Minibinder mutations against a Desulfosporosinus acetyltransferase

Target, an acetyltransferase from Desulfosporosinus: MERDKSMKQGLIAVAGETEHLLIRDSVFLECEELQRMNEASDYLQNWVGWKTPEDYASKTLTEGNLPPGGTRDRFRAKSLYLKQTSKLIGVLELYHGYPQEEVLWIGWLFIHSSFQRRGYAQETVEYLFSEAKKANFKKIRVGVGLKNWPALRFWYRNGFRQLVGIIGDKVYSERTFASIGLEKDV

Starting binder: MSEKERVARRFSELVEEAVREGLFDESSQAALREAARQFASNPSLYRRLDRDPGDFWRAAVAGPD

Predicted complex (target, then binder):
């Protein structure tokens, strides 16, 4: 029984464009550049609770970053390019169908600090809602660390205001102790 | 006080600190306060993972703003 073809109908498109961005599935040729992009997010480590591991991009591109019970074929890493310059300016990670089939989970979204505050993250989220509708998702969900106020502000501003859960760290700490699950209907 | 109740109280305190510091616009303040109230009145929204959160996806982080 070949399930691969039926599962492709529920994935965000391999490539797409917005006003300023080309957004496409990451490929292994980009591995070193993606590793550097993720390491450029390490200034956020106190809010996200970890630093980029040395082999992060390689493992992401080969194994994926999967939720409990997830499968590699439902995970996609995306590269965000500025169309005008062809420069990589951000990364996006998606899991298609977590915690339920109709939910698109945004696992990671980062815009390089040199390109922040220019609307590119907002443009990416708007693109994802349009594409999620085409792929028959009903909801988009994110997790945000408590005390990550810039991210929380961004997601609330984008209408992610439905509280779906609070997931505590294994060990309580002053730095981070929980993540808040937020959701928006497509 | 249970752990769930302690976390809910701490979340409410953090929300009020963030509002006091001017970190949110008016509509976001209202929504965030409502989330804190929801949590305080229903601490069962809080769950502990069997495993470290690092065994699952990182919390989504917006670089903008």
């Amino acid at each position: 029984m070949e399930r691969d073809k039926s599962m492709k109908q529920g994935l965000i498109a391999v490539a797409g464009e917005t006003e300023h961005l080309l957004i496409r599935d990451s490929v292994f040729l980009e591995c070193e550049e993606l590793q550097r992009m993720n390491e450029a997010s390490d200034y956020l480590q106190n809010w996200v609770g970890w630093k980029t591991p040395e082999d992060y991009a390689s493992k992401t591109l080969t194994e994926g970053n999967l939720p409990p019970g997830g499968t590699r074929d439902r995970f996609r890493a995306k590269s965000l390019y500025l169309k005008q310059t062809s420069k990589l300016i951000g990364v996006l990670e998606l899991y298609h169908g977590y915690p339920q089939e109709e939910v698109l989970w945004i696992g990671w979204l980062f815009i390089h600090s040199s390109f922040q505050r220019r609307g590119y993250a907002q443009e990416t989220v708007e693109y994802l809602f349009s594409e999620a509708k085409k792929a028959n998702f009903k909801k988009i969900r994110v997790g945000v660390g408590l005390k990550n106020w810039p991210a929380l502000r961004f997601w609330y501003r984008n209408g992610f205001r439905q509280l779906v859960g609070i997931i505590g760290d294994k060990v309580y700490s002053e730095r981070t102790f929980a993540s808040i699950g937020l959701e928006k209907d497509v | 006080m249970s752990e769930k109740e302690r976390v809910a109280r701490r979340f409410s305190e953090l929300v009020e600190e963030a509002v006091r510091e001017g970190l949110f616009d008016e509509s976001s303040q209202a929504a965030l306060r409502e989330a804190a109230r929801q949590f305080a009145s229903n601490p069962s929204l809080y769950r502990r993972l069997d495993r470290d959160p690092g065994d699952f996806w990182r919390a989504a982080v917006a670089g903008p703003d």

All structures and binding changes described here are computed predictions, and none has been confirmed by measurement.

1. The first design makes L32Y in the starting binder, the initial incumbent. L32, in the second helix, rests against the target's L152 and Y156. The predicted consequence for complex formation is a large loss. The variant cannot be placed reliably, so its contacts offer no explanation.

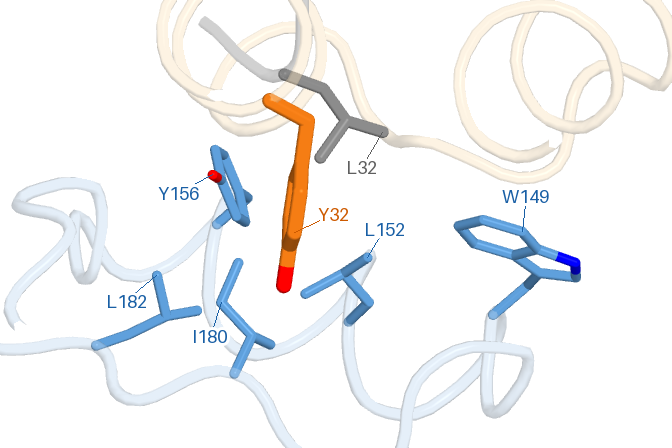
L32Y laid onto the starting pose near target W149, L152 and Y156, with the old side chain gray, the new one orange and target residues blue. In every panel, a dashed line is a polar contact in that particular model; the description keeps to bonds found in a majority of the models.

2. R10K, L49F and R51S come together. In the first helix, R10 touches target F177 and lies near the like charge of K147; loop residue L49 meets target I167, while R51 has no steady partner. Modelled with the target, the variant seems a much weaker binder. Its pose is uncertain, and no single mutation can be blamed.

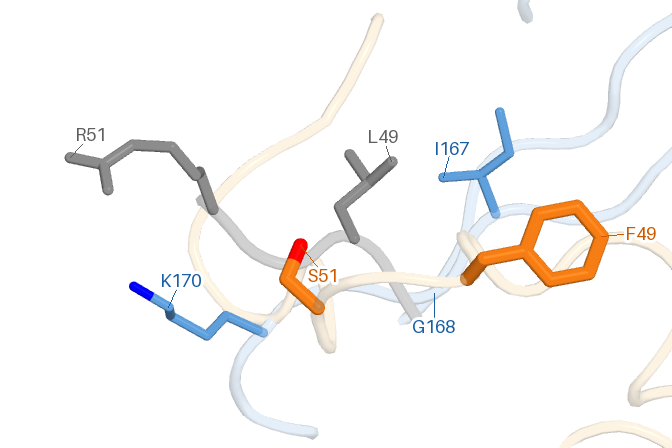
L49F and R51S laid onto the starting pose near target I167, G168 and K170.

3. D52N alters a loop residue that only grazes target K170. The change is predicted to hurt binding. No dependable pose emerges, though removing a negative charge near a lysine may cost some attraction.

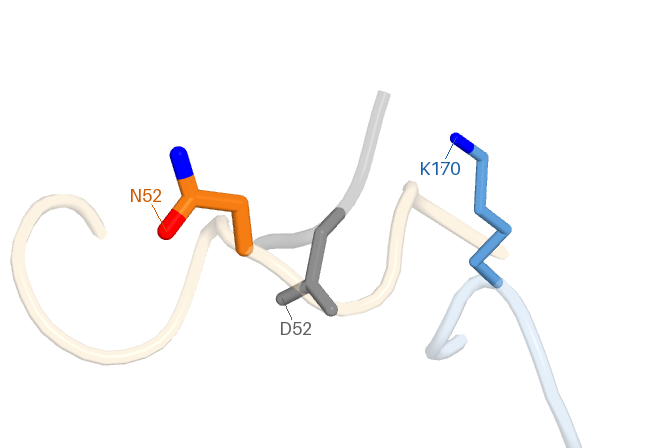
D52N laid onto the starting pose beside target K170.

4. This design combines L14E, F24I and R58S. Helical L14 contacts target K147, W149 and F177, and loop residue F24 contacts W149 and R153. R58, in the long final loop, lies against target W50, Y56 and W108 and hydrogen-bonds to that tyrosine. The computed consequence is weakened binding, with no settled pose. Burying a charge or shortening side chains beside aromatic rings could each contribute.

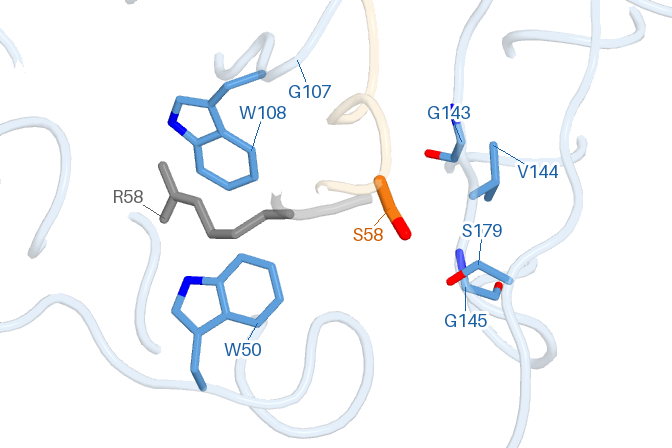
R58S laid onto the starting pose near target W50, W108 and V144.

5. F11I, A31V, R48E and R58F are tried together. F11, in the first helix, meets target L146 and I180; A31, in the second, meets Y156 and R161. Strand residue R48 lies along target K170, and R58 sits by the tryptophans. Placed in the incumbent, the set shifts predicted binding very unfavorably. The complex is too uncertain to show why.

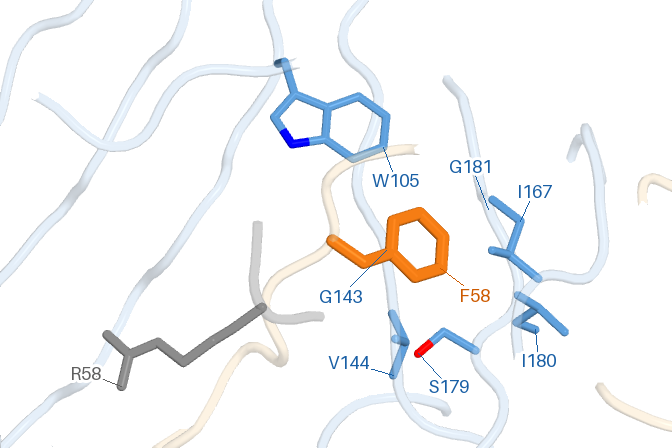
R58F with target W105, V144 and I167.

6. R58F recurs with L49E, R51A and D65N. Besides the contacts of R58, this involves L49 against target I167, the unengaged R51, and the salt bridge from terminal D65 to target R157. The changes sharply decrease predicted affinity and leave no trustworthy pose. Every design replacing R58 has fared poorly, but always with other mutations present.

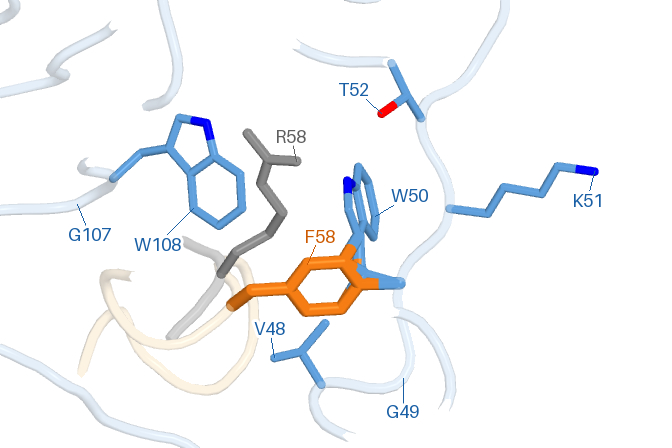
R58F with target V48, W50 and W108.

7. L14I accompanies G63A and D65P. L14 touches target K147, W149 and F177; in the tail, G63 brushes target L109, I111 and Q116, and D65 pairs with R157. The modelled result is a large loss in complex formation. The pose is unresolved, although alanine and proline may restrict a tail that needs to bend.

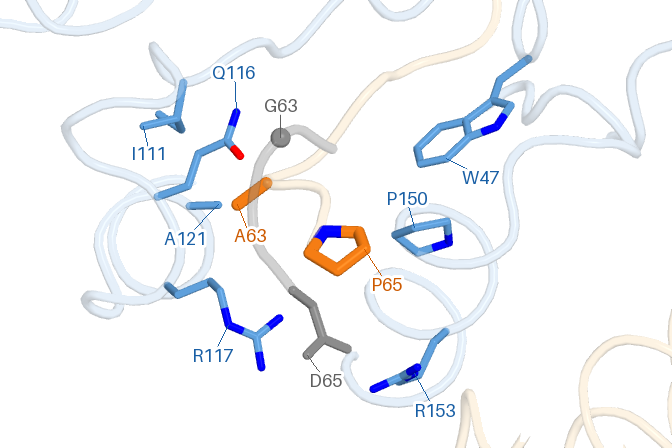
D65P and G63A with target I111, Q116, R117 and R153.

8. The next design carries S27E, A35V and L49K. In the second helix, S27 scarcely reaches target R161, and A35 scarcely reaches Y156 and L163; L49 rests on target I167. The variant is predicted to be a stronger binder and becomes the incumbent. E27 lies against target R153 and forms a salt bridge with R157, V35 fits against L163 and I180, and K49 makes a backbone hydrogen bond with G168. Binder D25 also pairs with target R153, while L14 and A18 leave target W149. Charge complementarity and fuller hydrophobic packing plausibly help, though the credit cannot be divided.

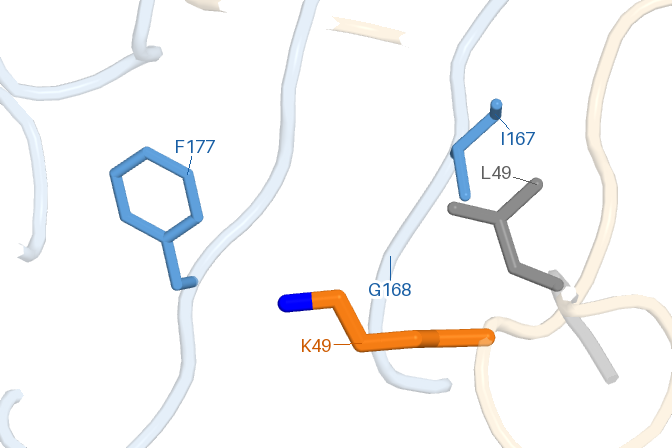
L49K with target I167, G168 and F177.

9. L14V, Q38A, Y46L and R47H come next. L14 now touches target Y172, and Q38, in the second helix, hydrogen-bonds to the backbone of target R161 and L163. In the binder's strand, Y46 hydrogen-bonds to the backbone of target G168 and D169, while R47 pairs backbone to backbone with I166 and G168. The changes are expected to hurt binding badly. No reliable pose results, but alanine and leucine cannot supply the side-chain hydrogen bonds of Q38 and Y46, which may matter.

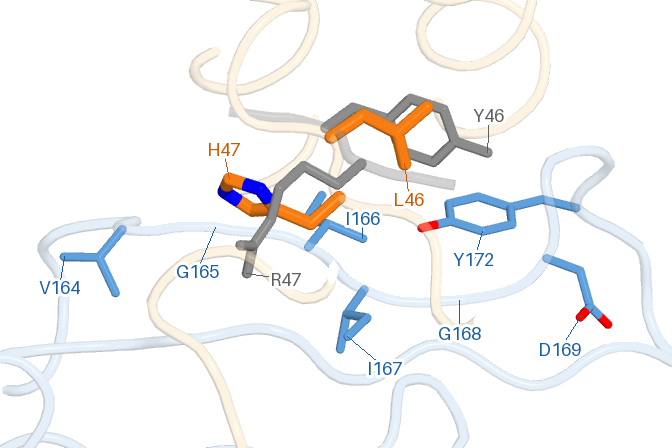
R47H and Y46L with target I166, I167, G168 and D169.

10. F56Y adds a hydroxyl to a loop residue that lies against target L66, P67 and Y98, its backbone hydrogen-bonded to Y98. The predicted consequence is weakened binding. The new tyrosine only skims target P68 and Y98, so the loss of this incumbent's ring packing may be responsible.

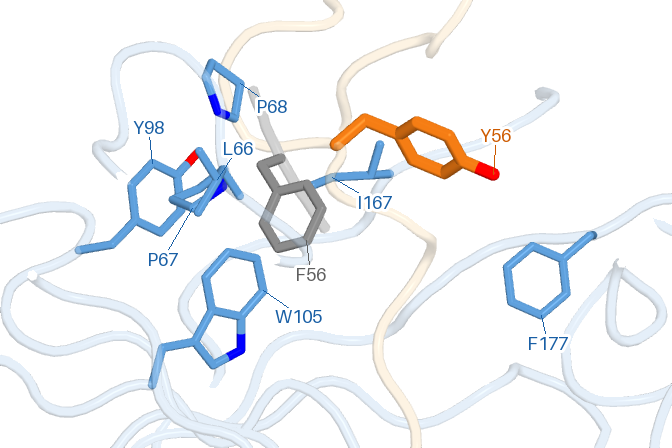
F56Y with target L66, P67, P68 and Y98.

11. Q38R replaces the glutamine that rests on target L163 and bonds to the backbone of R161 and L163. In the incumbent, it shifts modelled binding unfavorably. The arginine makes only glancing contact with those residues, and binder E27, A31 and E34 lose packing against target R153, L152 and Y156, respectively. The longer side chain probably suits this backbone edge less well.

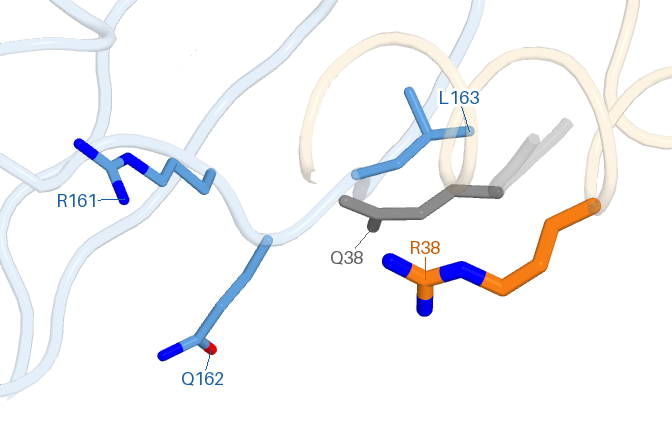
Q38R with target R161, Q162 and L163.

12. L32Y is tried again, now with L32 touching target L152. The change increases predicted affinity, and this design becomes the incumbent. Y32 lies against target W149 and L152 and hydrogen-bonds to the backbone of L146 and W149. Binder F11 and F39 gain contact with target I166 and L163, respectively, while F56 leaves P67 and Y98. Tyrosine seems to offer both a ring for the nonpolar surface and a hydroxyl for the backbone. Since the same mutation did badly in design 1, its benefit evidently depends on the mutations from design 8, perhaps through how the helix sits.

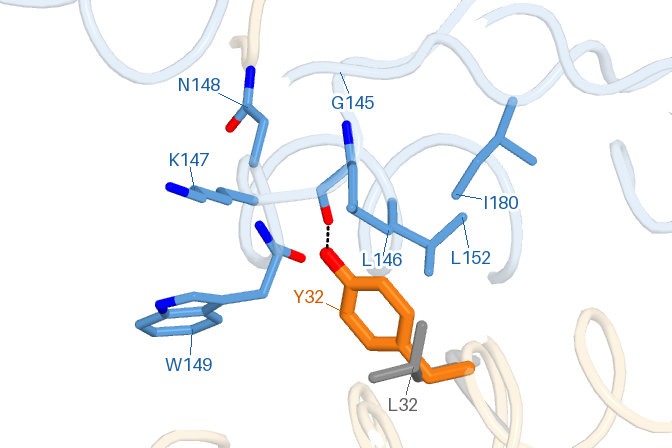
L32Y with target L146, W149 and L152.

13. S2T, F24Y, S28A and A59S are combined. S2 has no steady partner, loop residue F24 and helical S28 both touch target W149, and A59, in the final loop, meets target G143 and V144. The computed effect on complex formation is a gain, and the whole set passes into the incumbent. T2 remains free, Y24 and A28 stay on W149, and S59 keeps V144 while hydrogen-bonding to the backbone of target G145. Binder E3 also reaches target K170, and P64 forms a backbone bond with target R117. The serine hydroxyl is a plausible contributor, but is not tested alone.

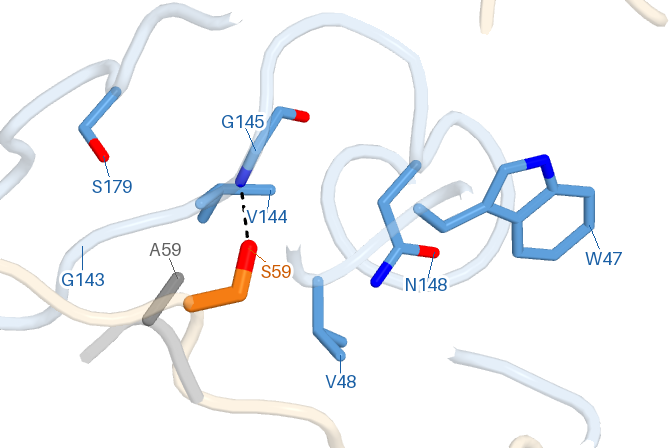
A59S with target G143, V144 and G145.

14. R47W changes the strand residue whose backbone pairs with target I166 and G168. In the model, the variant seems a weaker binder. W47 spreads across target L146, I166, D169, K170 and A178 and finds other hydrogen bonds to G168 and K170. However, the original backbone pairing disappears, and binder E3 and V7 lose target K170. The bulky ring apparently adds surface at the expense of strand geometry.

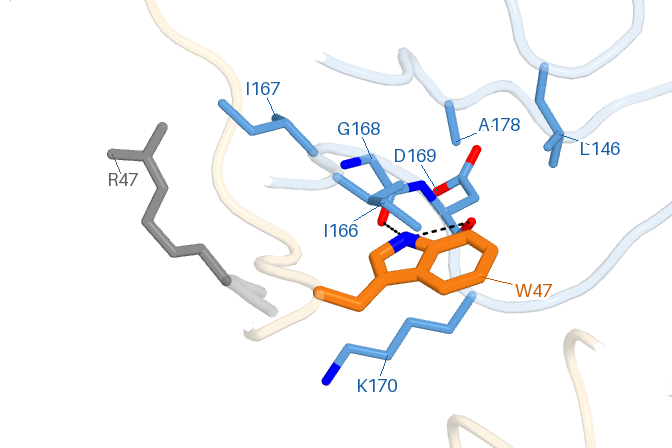
R47W with target L146, I166, G168 and K170.

15. F56Y returns, with F56 now resting on target W105. The change is predicted to be about neutral for binding, and the incumbent stays. The tyrosine has no steady target contact. With the packing on P67 and Y98 already gone, there may be less to lose than in design 10.

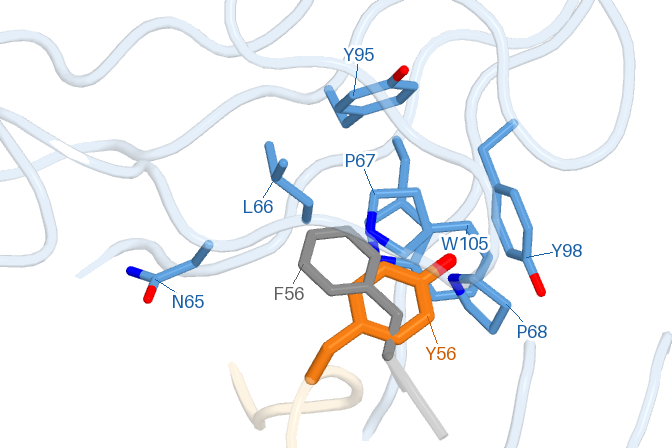
F56Y with target P67, Y98 and W105.

16. Q38R and F56Y are joined by R48S. Q38 bonds to the backbone of target R161 and L163, F56 touches W105, and R48 lies against K170 despite their like charges. The expected consequence is weakened binding. R38 retains contact with target L163 but loses the hydrogen bonds, S48 only brushes G168, and the tyrosine moves to I167. Binder E3 gains a salt bridge with target K170, while F39 leaves L163. Any relief of repulsion at position 48 seems insufficient to offset the losses.

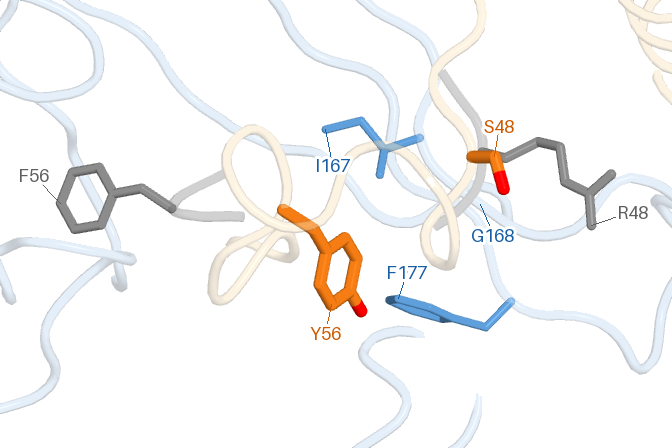
F56Y and R48S near target I167, G168 and F177, with the old binder laid onto the new pose.

17. E34D accompanies Q38R and F56Y. E34, in the second helix, lies against target Y156; Q38 holds the backbone of R161 and L163, and F56 touches W105. Together the mutations leave predicted binding about where it was, and the incumbent stays. D34 hydrogen-bonds to target Y156, R38 keeps a bond to the R161 backbone, and the binder's new tyrosine meets I167. Binder V35 gains target L152 and Y156, while F39 loses L163. These gains may offset the cost of arginine at position 38.

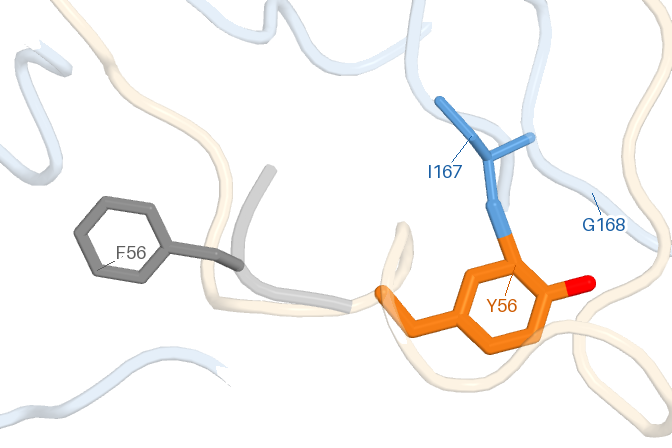
F56Y near target I167 and G168, with the old binder laid onto the new pose.

The best overall is design 13, which carries S2T, F24Y, S27E, S28A, L32Y, A35V, L49K and A59S. It is predicted to bind far better than the starting binder, with a confidently modelled interface.

Final binder: MTEKERVARRFSELVEEAVREGLYDEEAQAAYREVARQFASNPSLYRRKDRDPGDFWRSAVAGPD

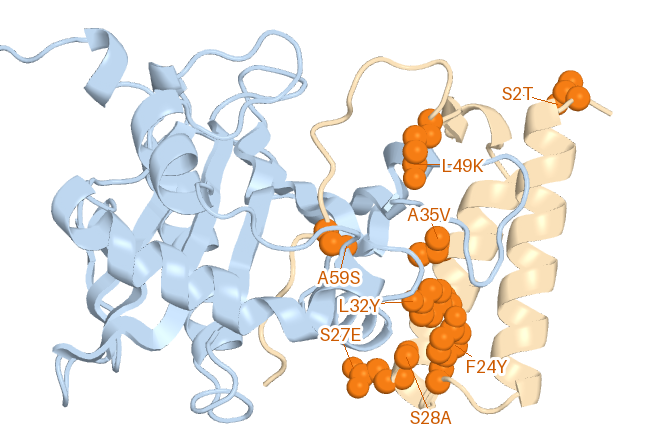
The final complex, with the target pale blue, the binder pale orange and side chains that differ from the start as orange spheres.

The predictions favor a binder whose second helix matches the target's mixed surface. Acidic residues at 25 and 27 face target R153 and R157, and compact nonpolar residues at 28, 31 and 35 cover W149, L152, Y156, L163 and I180. In that setting, tyrosine suits position 32 and glutamine suits 38, each bonding to target backbone. Aromatic residues at 11, 24 and 39 complete the hydrophobic face.

They also favor backbone pairing of binder residues 45, 47 and 49 with target I166 and G168, supported by tyrosine at 46. In the final loop, R58 meets target W50, W108 and E93, S59 bonds to G145, and small nonpolar residues at 60 to 62 pair with the backbone of G143, F110 and L109. These loop preferences are less certain, since none is tested singly.

The models argue against tryptophan at 47 and removing the charge at 52, at least in the backgrounds tried, and show no advantage for arginine at 38 or tyrosine at 56. They favor additions that preserve the backbone hydrogen bonds, and, as position 32 shows, a mutation that fails in one background can merit another test once its neighbors change.